# Mutating a nanobody against universal stress protein UspA

This site on the universal stress protein UspA, from Micrococcaceae, posed a mixed chemical problem. Hydrophobic side chains from helix, strand and loop lay among charged residues, amides and backbone groups. A binder had to cover the greasy parts without burying polar groups that lacked a partner.

Target sequence: MTVLVAGTDTAEGQAAYAYALQEAARRGEELLYFGLSGEQPSPQTAAEAGVQQSYAQPDARGKDAIGDLLDTAERTGASVIVVGIRQRTPASKFIMGSAAQQIILQANTPVLCVKPGMNPS

Starting nanobody sequence: QVQLQESGGGLVQPGGSLRLSCAASGFTFGGLYESWVRQAPGEGREWVSSISIADGTPYYDDSVKGRFTIARDNVKNTLYLLMDSLKSDDTAVYYCTTKFYIPDTGWVLAVWGQGTQVTVSS

In silico complex, binder last:
Amino acid sequence: MTVLVAGTDTAEGQAAYAYALQEAARRGEELLYFGLSGEQPSPQTAAEAGVQQSYAQPDARGKDAIGDLLDTAERTGASVIVVGIRQRTPASKFIMGSAAQQIILQANTPVLCVKPGMNPS
Amino acid sequence: QVQLQESGGGLVQPGGSLRLSCAASGFTFGGLYESWVRQAPGEGREWVSSISIADGTPYYDDSVKGRFTIARDNVKNTLYLLMDSLKSDDTAVYYCTTKFYIPDTGWVLAVWGQGTQVTVSS
């Protein structure tokens, strides 16, 4: 089983990654970092958490990065998709990033929305 | 607790039309999107269309855009999918689903209906 995180180079993306690492450690699962923007995360961060981490990214010739993420979640049997949001209430499209909105709309996998400052309790 | 029941499926010829309905009962607090998802035999679930609960903005998969219309009747608490220009590739069980955001947990959960069969046969 795999925790999949939607990787973005934003504050909410960094929060989602940190949360996903803790969740993978708690579940005894691997973490798959799906890089939507920014660079690959350091393998040292995952190693310090005791989590086996892998990396995937959209097909560079593809036209649907979110579709590729969702296909990867299904192919790898992801137990959860972790996505960063700017606020706790993703009901307004002005508050959610477009990636978060598209993941929530289309995912058949459970989705966990994380904002900066949110910690696993 | 919200409960969802689809209806309006059936057998139709290519080029035909159908209107699917999804009657909702129970409390819908925290809803984000109401959606149609379909599943053909031996296939995974395919998102078809959604409507935002907050502002009514519709969204469509490219394969159905221009042919399908999603709409909601707030008085009847009913979601519709108007399907025109049906093709054999549209044959599937159609589910309605509502996605809810659970405050303070971060979770987005879904409630699913039982499904209604649409068959497009030449």

All structures and binding effects here were model predictions, and experiments might show otherwise. Numbering ran sequentially along each chain and followed no antibody scheme. Each trial was compared with the parent, the best design up to that point.

## Trial 1: Lys99→Ile

The predicted effect of Lys99→Ile on binding was strongly detrimental. In the parent, this CDR3 lysine lay against target Ile104 and hydrogen-bonded to the backbone of target Ile104, Leu105 and Ala107. The variant could not be placed reliably, probably because isoleucine had no ammonium group to offer those carbonyls. Lysine stayed.

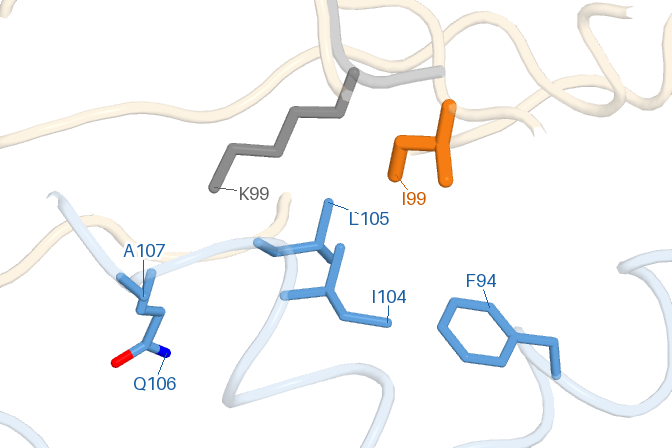
Lys99→Ile near target Ile104, Leu105 and Ala107, with the old side chain gray, the new one orange and target residues blue. Here and below, any dashes link polar atoms that lie close in one sampled model; some don't hold up in repeat predictions, and the text doesn't count them.

## Trial 2: Trp107→Ile

Following Trp107→Ile, the nanobody was expected to bind far less tightly. The CDR3 tryptophan had covered target Val80, Pro110, Val111 and Leu112, and no dependable pose emerged without it. Isoleucine was also hydrophobic, but apparently too small to replace the broad indole ring. The mutation was dropped.

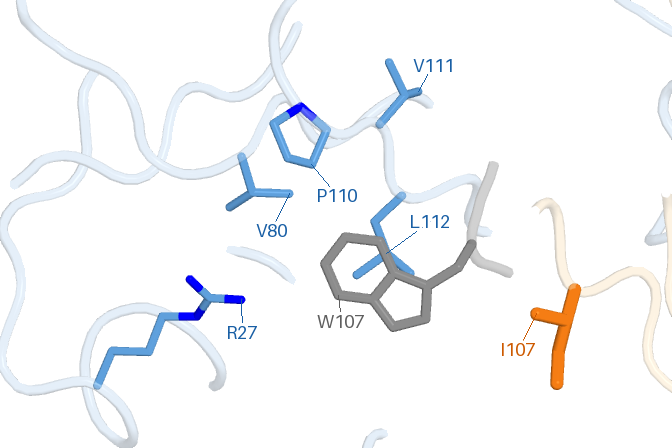
Trp107→Ile laid onto the parent's pose, with target Val80, Pro110, Val111 and Leu112.

## Trial 3: Tyr33→Trp

The Tyr33→Trp variant's modelled affinity decreased sharply. Tyr33, in CDR1, had rested on the target's helical Ile104 and Leu105, whereas the variant's placement was uncertain. The larger ring may have fitted poorly against the helix. Tyrosine was retained.

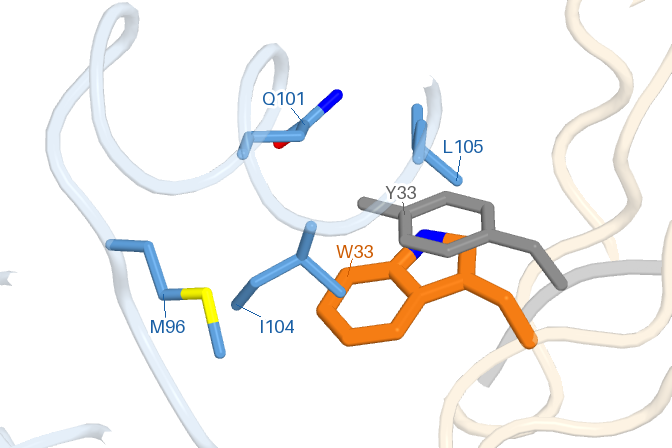
Tyr33→Trp with target Met96, Gln101, Ile104 and Leu105.

## Trial 4: Tyr101→Phe + Trp107→Ile

For Tyr101→Phe + Trp107→Ile, the predicted outcome was a large loss of affinity. Tyr101, in CDR3, had touched target Thr89 and Pro90 and hydrogen-bonded to the backbone of target Arg88. Removing its hydroxyl along with the indole of binder Trp107 left no convincing complex. Trp107→Ile had been very costly alone, so phenylalanine's share could not be judged. Neither was kept.

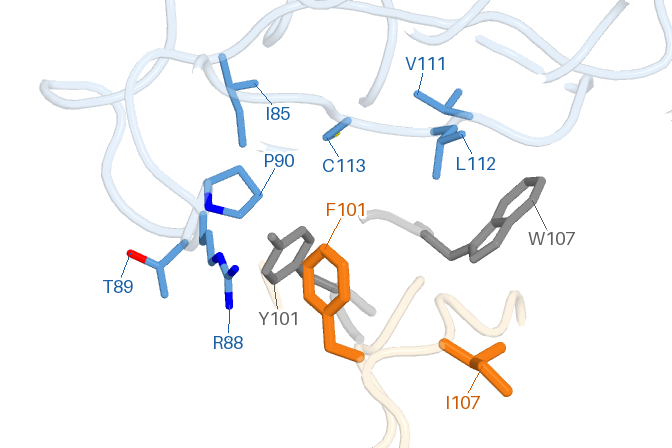
Tyr101→Phe + Trp107→Ile overlaid on the parent's pose, with target Arg88, Pro90, Val111 and Leu112.

## Trial 5: Gly106→Ala

Gly106→Ala had a strongly unfavorable effect on computed binding. This CDR3 glycine had shared a backbone-to-backbone hydrogen bond with Cys113 in a target strand. With a methyl group added, the nanobody found no reliable pose, perhaps because the loop needed a conformation most accessible to glycine. The parent stood.

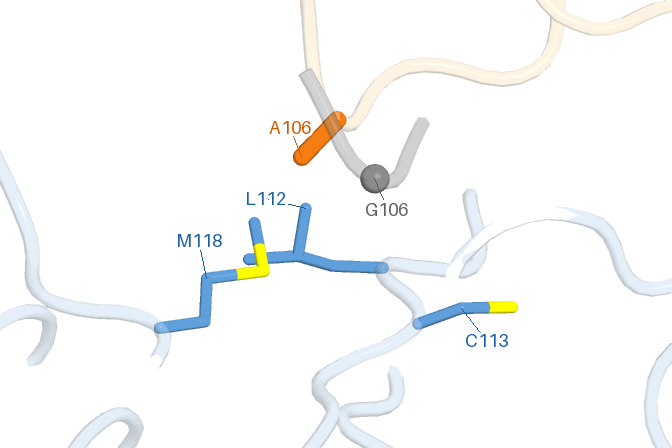
Gly106→Ala superimposed on the parent's pose, beside target Leu112, Cys113 and Met118.

## Trial 6: Asp104→Asn

After Asp104→Asn, the nanobody was predicted to bind about as tightly as the parent. The CDR3 aspartate had only grazed target Arg88, and asparagine made no lasting contact, suggesting that the negative charge contributed little. The mutation was not carried forward.

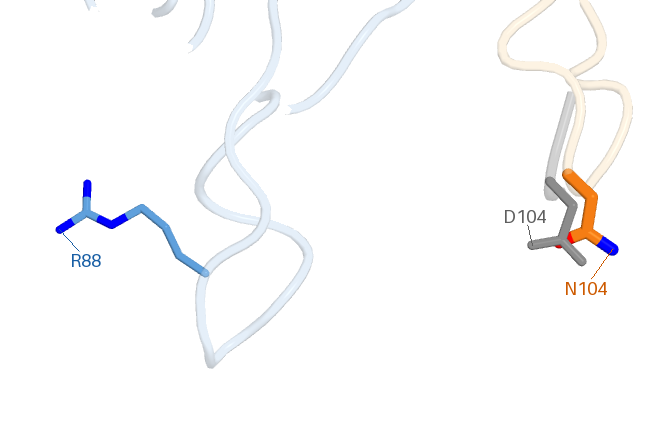
Asp104→Asn with target Arg88.

## Trial 7: Gly30→Asn

The Gly30→Asn variant's predicted affinity increased. Neither residue at this CDR1 position touched the target consistently, but framework Arg45 gained a hydrogen bond to the backbone of target Asn108. Asparagine may have restrained the loop, although local contacts did not explain the gain. This variant became the parent.

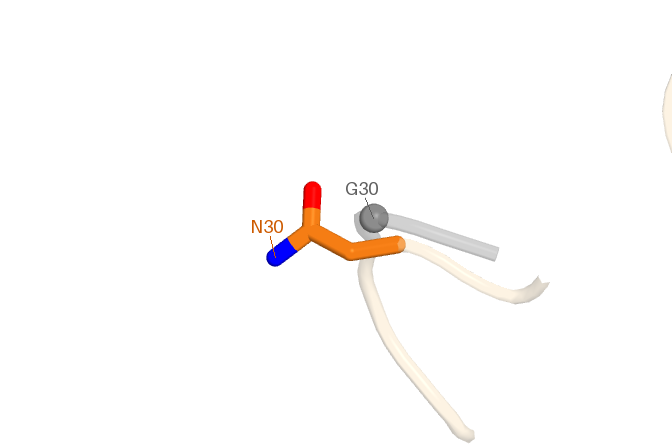
Gly30→Asn, with no target residue near enough to draw.

## Trial 8: Ala110→Asn

For Ala110→Asn, the computed outcome was a gain of affinity. The CDR3 alanine had made no persistent contact, while asparagine brushed target Ala107, Asn108 and Thr109, a partly polar loop that plausibly suited an amide.

Packing also changed elsewhere. Binder Arg45 gained contact with target Glu74, as did binder Lys99 with target Ile104 and Leu105. Binder Leu32, Tyr33 and Ser50 lost contact with target Ala91, Ile104 and Leu105, respectively. The benefit may therefore have been partly indirect. The mutation joined Gly30→Asn in the parent.

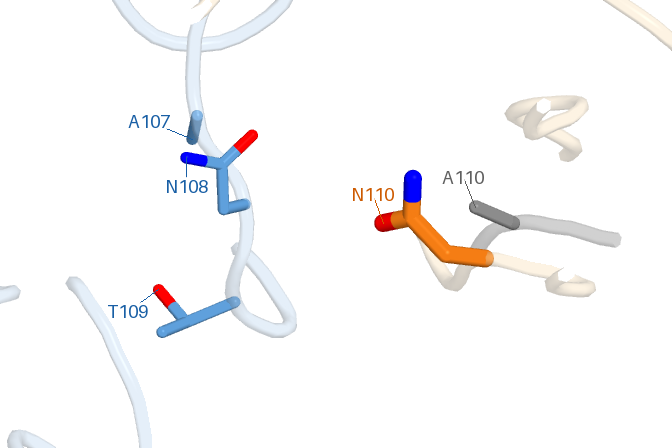
Ala110→Asn beside target Ala107, Asn108 and Thr109.

## Trial 9: Gly106→Met + Asn110→Trp

The modelled effect of Gly106→Met + Asn110→Trp on binding was severely detrimental. Bulky residues replaced both the glycine paired with target Cys113 and the asparagine skimming the loop around target Asn108. No trustworthy pose resulted, and the two effects could not be separated. Both mutations were discarded.

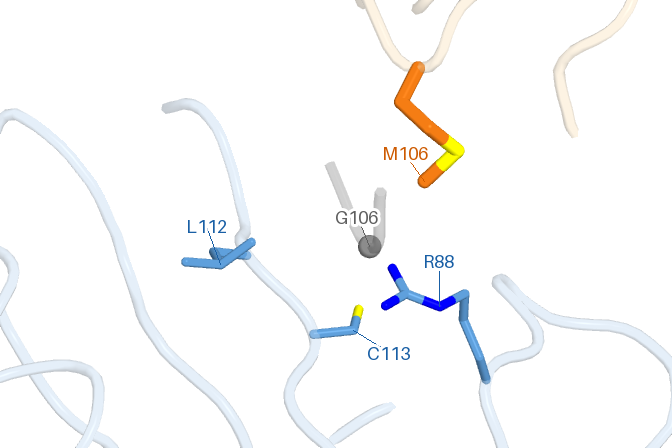
Gly106→Met laid onto the parent's pose, with target Arg88, Leu112 and Cys113.

## Trial 10: Tyr101→Phe

Following Tyr101→Phe alone, the nanobody was expected to bind much less tightly. Binder Tyr101 no longer held any consistent target contact in this parent, yet removing its hydroxyl left the complex poorly defined. The contacts did not explain the loss. Tyrosine stayed.

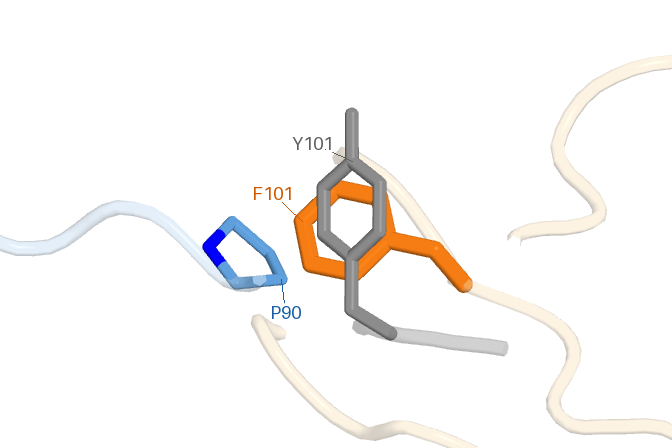
Tyr101→Phe overlaid on the parent's pose, near target Pro90.

## Trial 11: Leu32→Ile + Gly106→Leu

The computed affinity of the Leu32→Ile + Gly106→Leu variant decreased. In CDR1, Leu32 had only skimmed target Ile104, whereas Ile32 packed against target Phe94. Binder Leu106 preserved the backbone bond to target Cys113 and added packing on that residue and target Met118, while binder Tyr33 regained target Ile104.

The added contacts thus failed to account for the result. Because leucine could be accommodated here, simple lack of room seemed an incomplete explanation for the glycine preference. Neither mutation was kept.

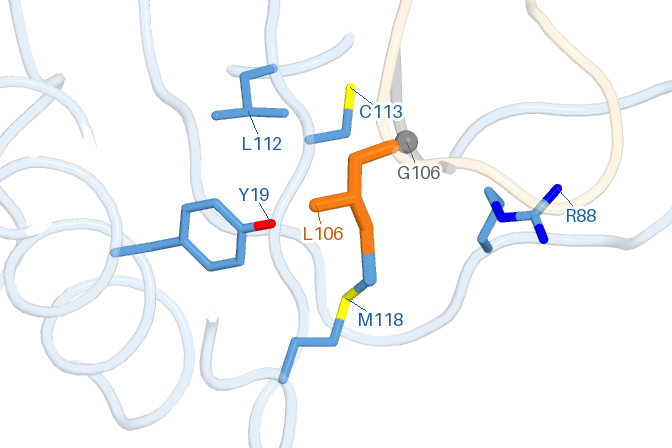
Gly106→Leu with target Leu112, Cys113 and Met118.

## Trial 12: Tyr59→Phe + Gly106→Val

For Tyr59→Phe + Gly106→Val, the prediction was a large loss of affinity. Phe59, in CDR2, lay against target Leu105 as tyrosine had. Binder Val106 kept the backbone bond to target Cys113 and touched target Leu112 and Met118. However, the nanobody shifted: its Arg45 lost the bond to the backbone of target Asn108, and its Trp107 lost target Val111. Branched valine may have distorted CDR3, but its role was not isolated. The parent was unchanged.

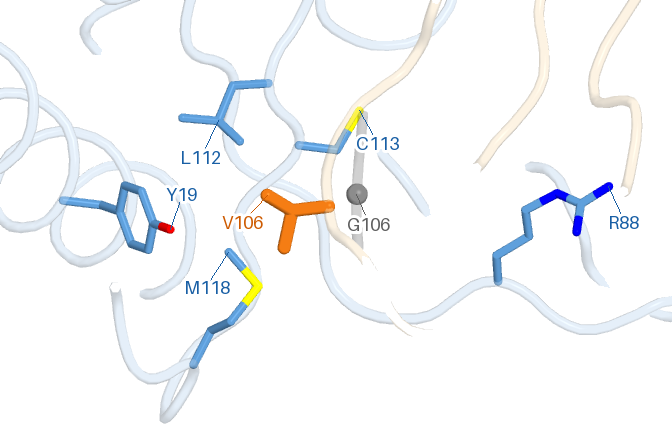
Gly106→Val with target Leu112, Cys113 and Met118.

## Trial 13: Gly106→Ala

On the current parent, the predicted effect of Gly106→Ala was again strongly detrimental. Where glycine had paired with target Cys113, alanine gave no reliable placement. The adopted asparagines evidently had not relaxed this constraint, and glycine remained.

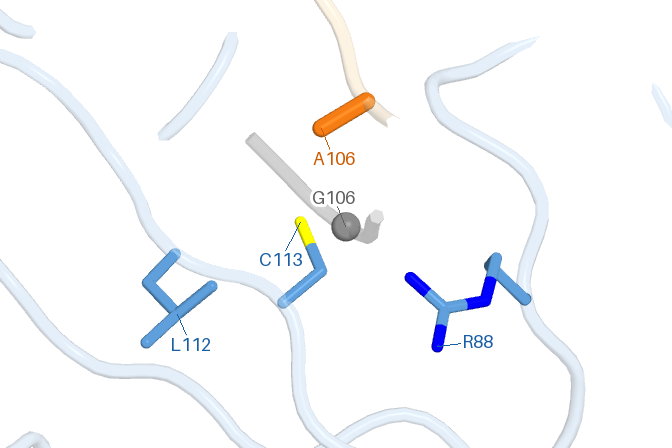
Gly106→Ala superimposed on the parent's pose, with target Arg88, Leu112 and Cys113.

## Trial 14: Trp107→Ile

With Trp107→Ile in the current parent, the nanobody was modelled to bind far less tightly. This time a pose emerged, in which isoleucine lost target Val80 and only grazed target Pro110, Val111 and Leu112, supporting the inference that the patch needed a broad side chain.

Binder Arg45 also lost its packing and salt bridge with target Glu74 and its bond to the backbone of target Asn108. Target Ile104 gained packing from binder Tyr33 and a bond to its backbone from binder Lys99, apparently too little to compensate. Tryptophan was retained.

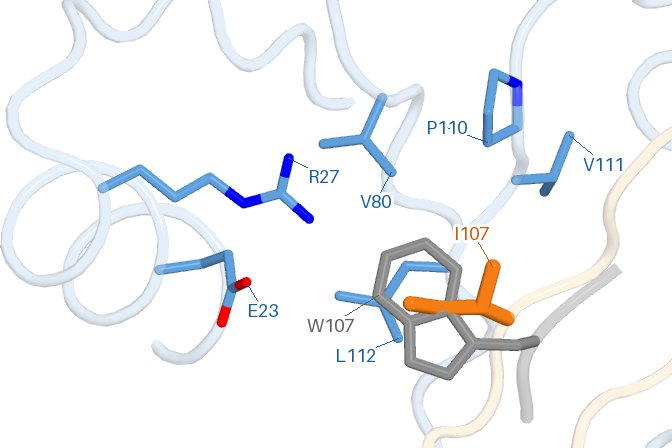
Trp107→Ile with target Val80, Pro110, Val111 and Leu112.

## Trial 15: Gly31→Val + Ala54→Ser

The Gly31→Val + Ala54→Ser variant's predicted affinity increased. Neither position, in CDR1 and CDR2 respectively, held a stable target contact before or after. Elsewhere, binder Leu32 and Tyr101 gained packing on target Ala91, and binder Val108 on target Pro90, while binder Arg45 lost its bond to the backbone of target Asn108. The loops may have settled differently, but neither mutation could be credited alone. Both were kept.

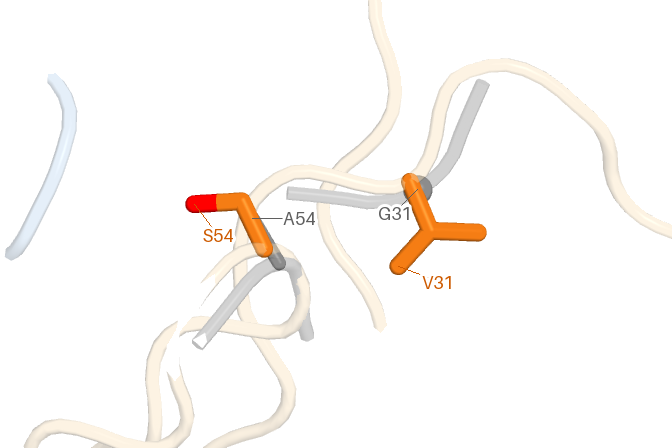
Gly31→Val + Ala54→Ser, with no target residue close enough to show.

## The final design and the target's preferences

The best design carried Gly30→Asn + Gly31→Val + Ala54→Ser + Ala110→Asn. It was predicted to bind far better than the starting nanobody, with a confidently modelled interface.

Final sequence: QVQLQESGGGLVQPGGSLRLSCAASGFTFNVLYESWVRQAPGEGREWVSSISISDGTPYYDDSVKGRFTIARDNVKNTLYLLMDSLKSDDTAVYYCTTKFYIPDTGWVLNVWGQGTQVTVSS

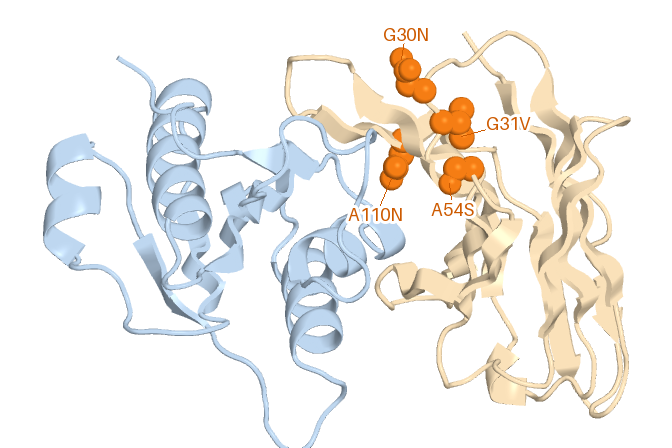
The whole final complex, with the target pale blue, the binder pale orange and side chains that differ from the start as orange spheres.

The predictions favored a CDR3 that paired with the target strand through its backbone, binder Gly106 with target Cys113 and binder Val108 with target Val111. Between them, they favored the broad aromatic Trp107 over target Val80 and Pro110 to Leu112. They also preferred lysine at binder position 99, donating a hydrogen bond to the backbone of target Ala107, and tyrosine with its hydroxyl at binder position 101, beside target Pro90 and Ala91.

Around this core, binder Tyr33, Trp47, Ser50 and Tyr59 gathered on target Leu105, while binder Arg45 supplied a positive charge to target Glu74.

The changes to avoid, by these predictions, were adding a side chain at binder position 106, shrinking Trp107, enlarging Tyr33, or stripping the polar tips from Lys99 and Tyr101. Predicted gains came from keeping those residues and making modest substitutions at loop positions with little or no direct target contact.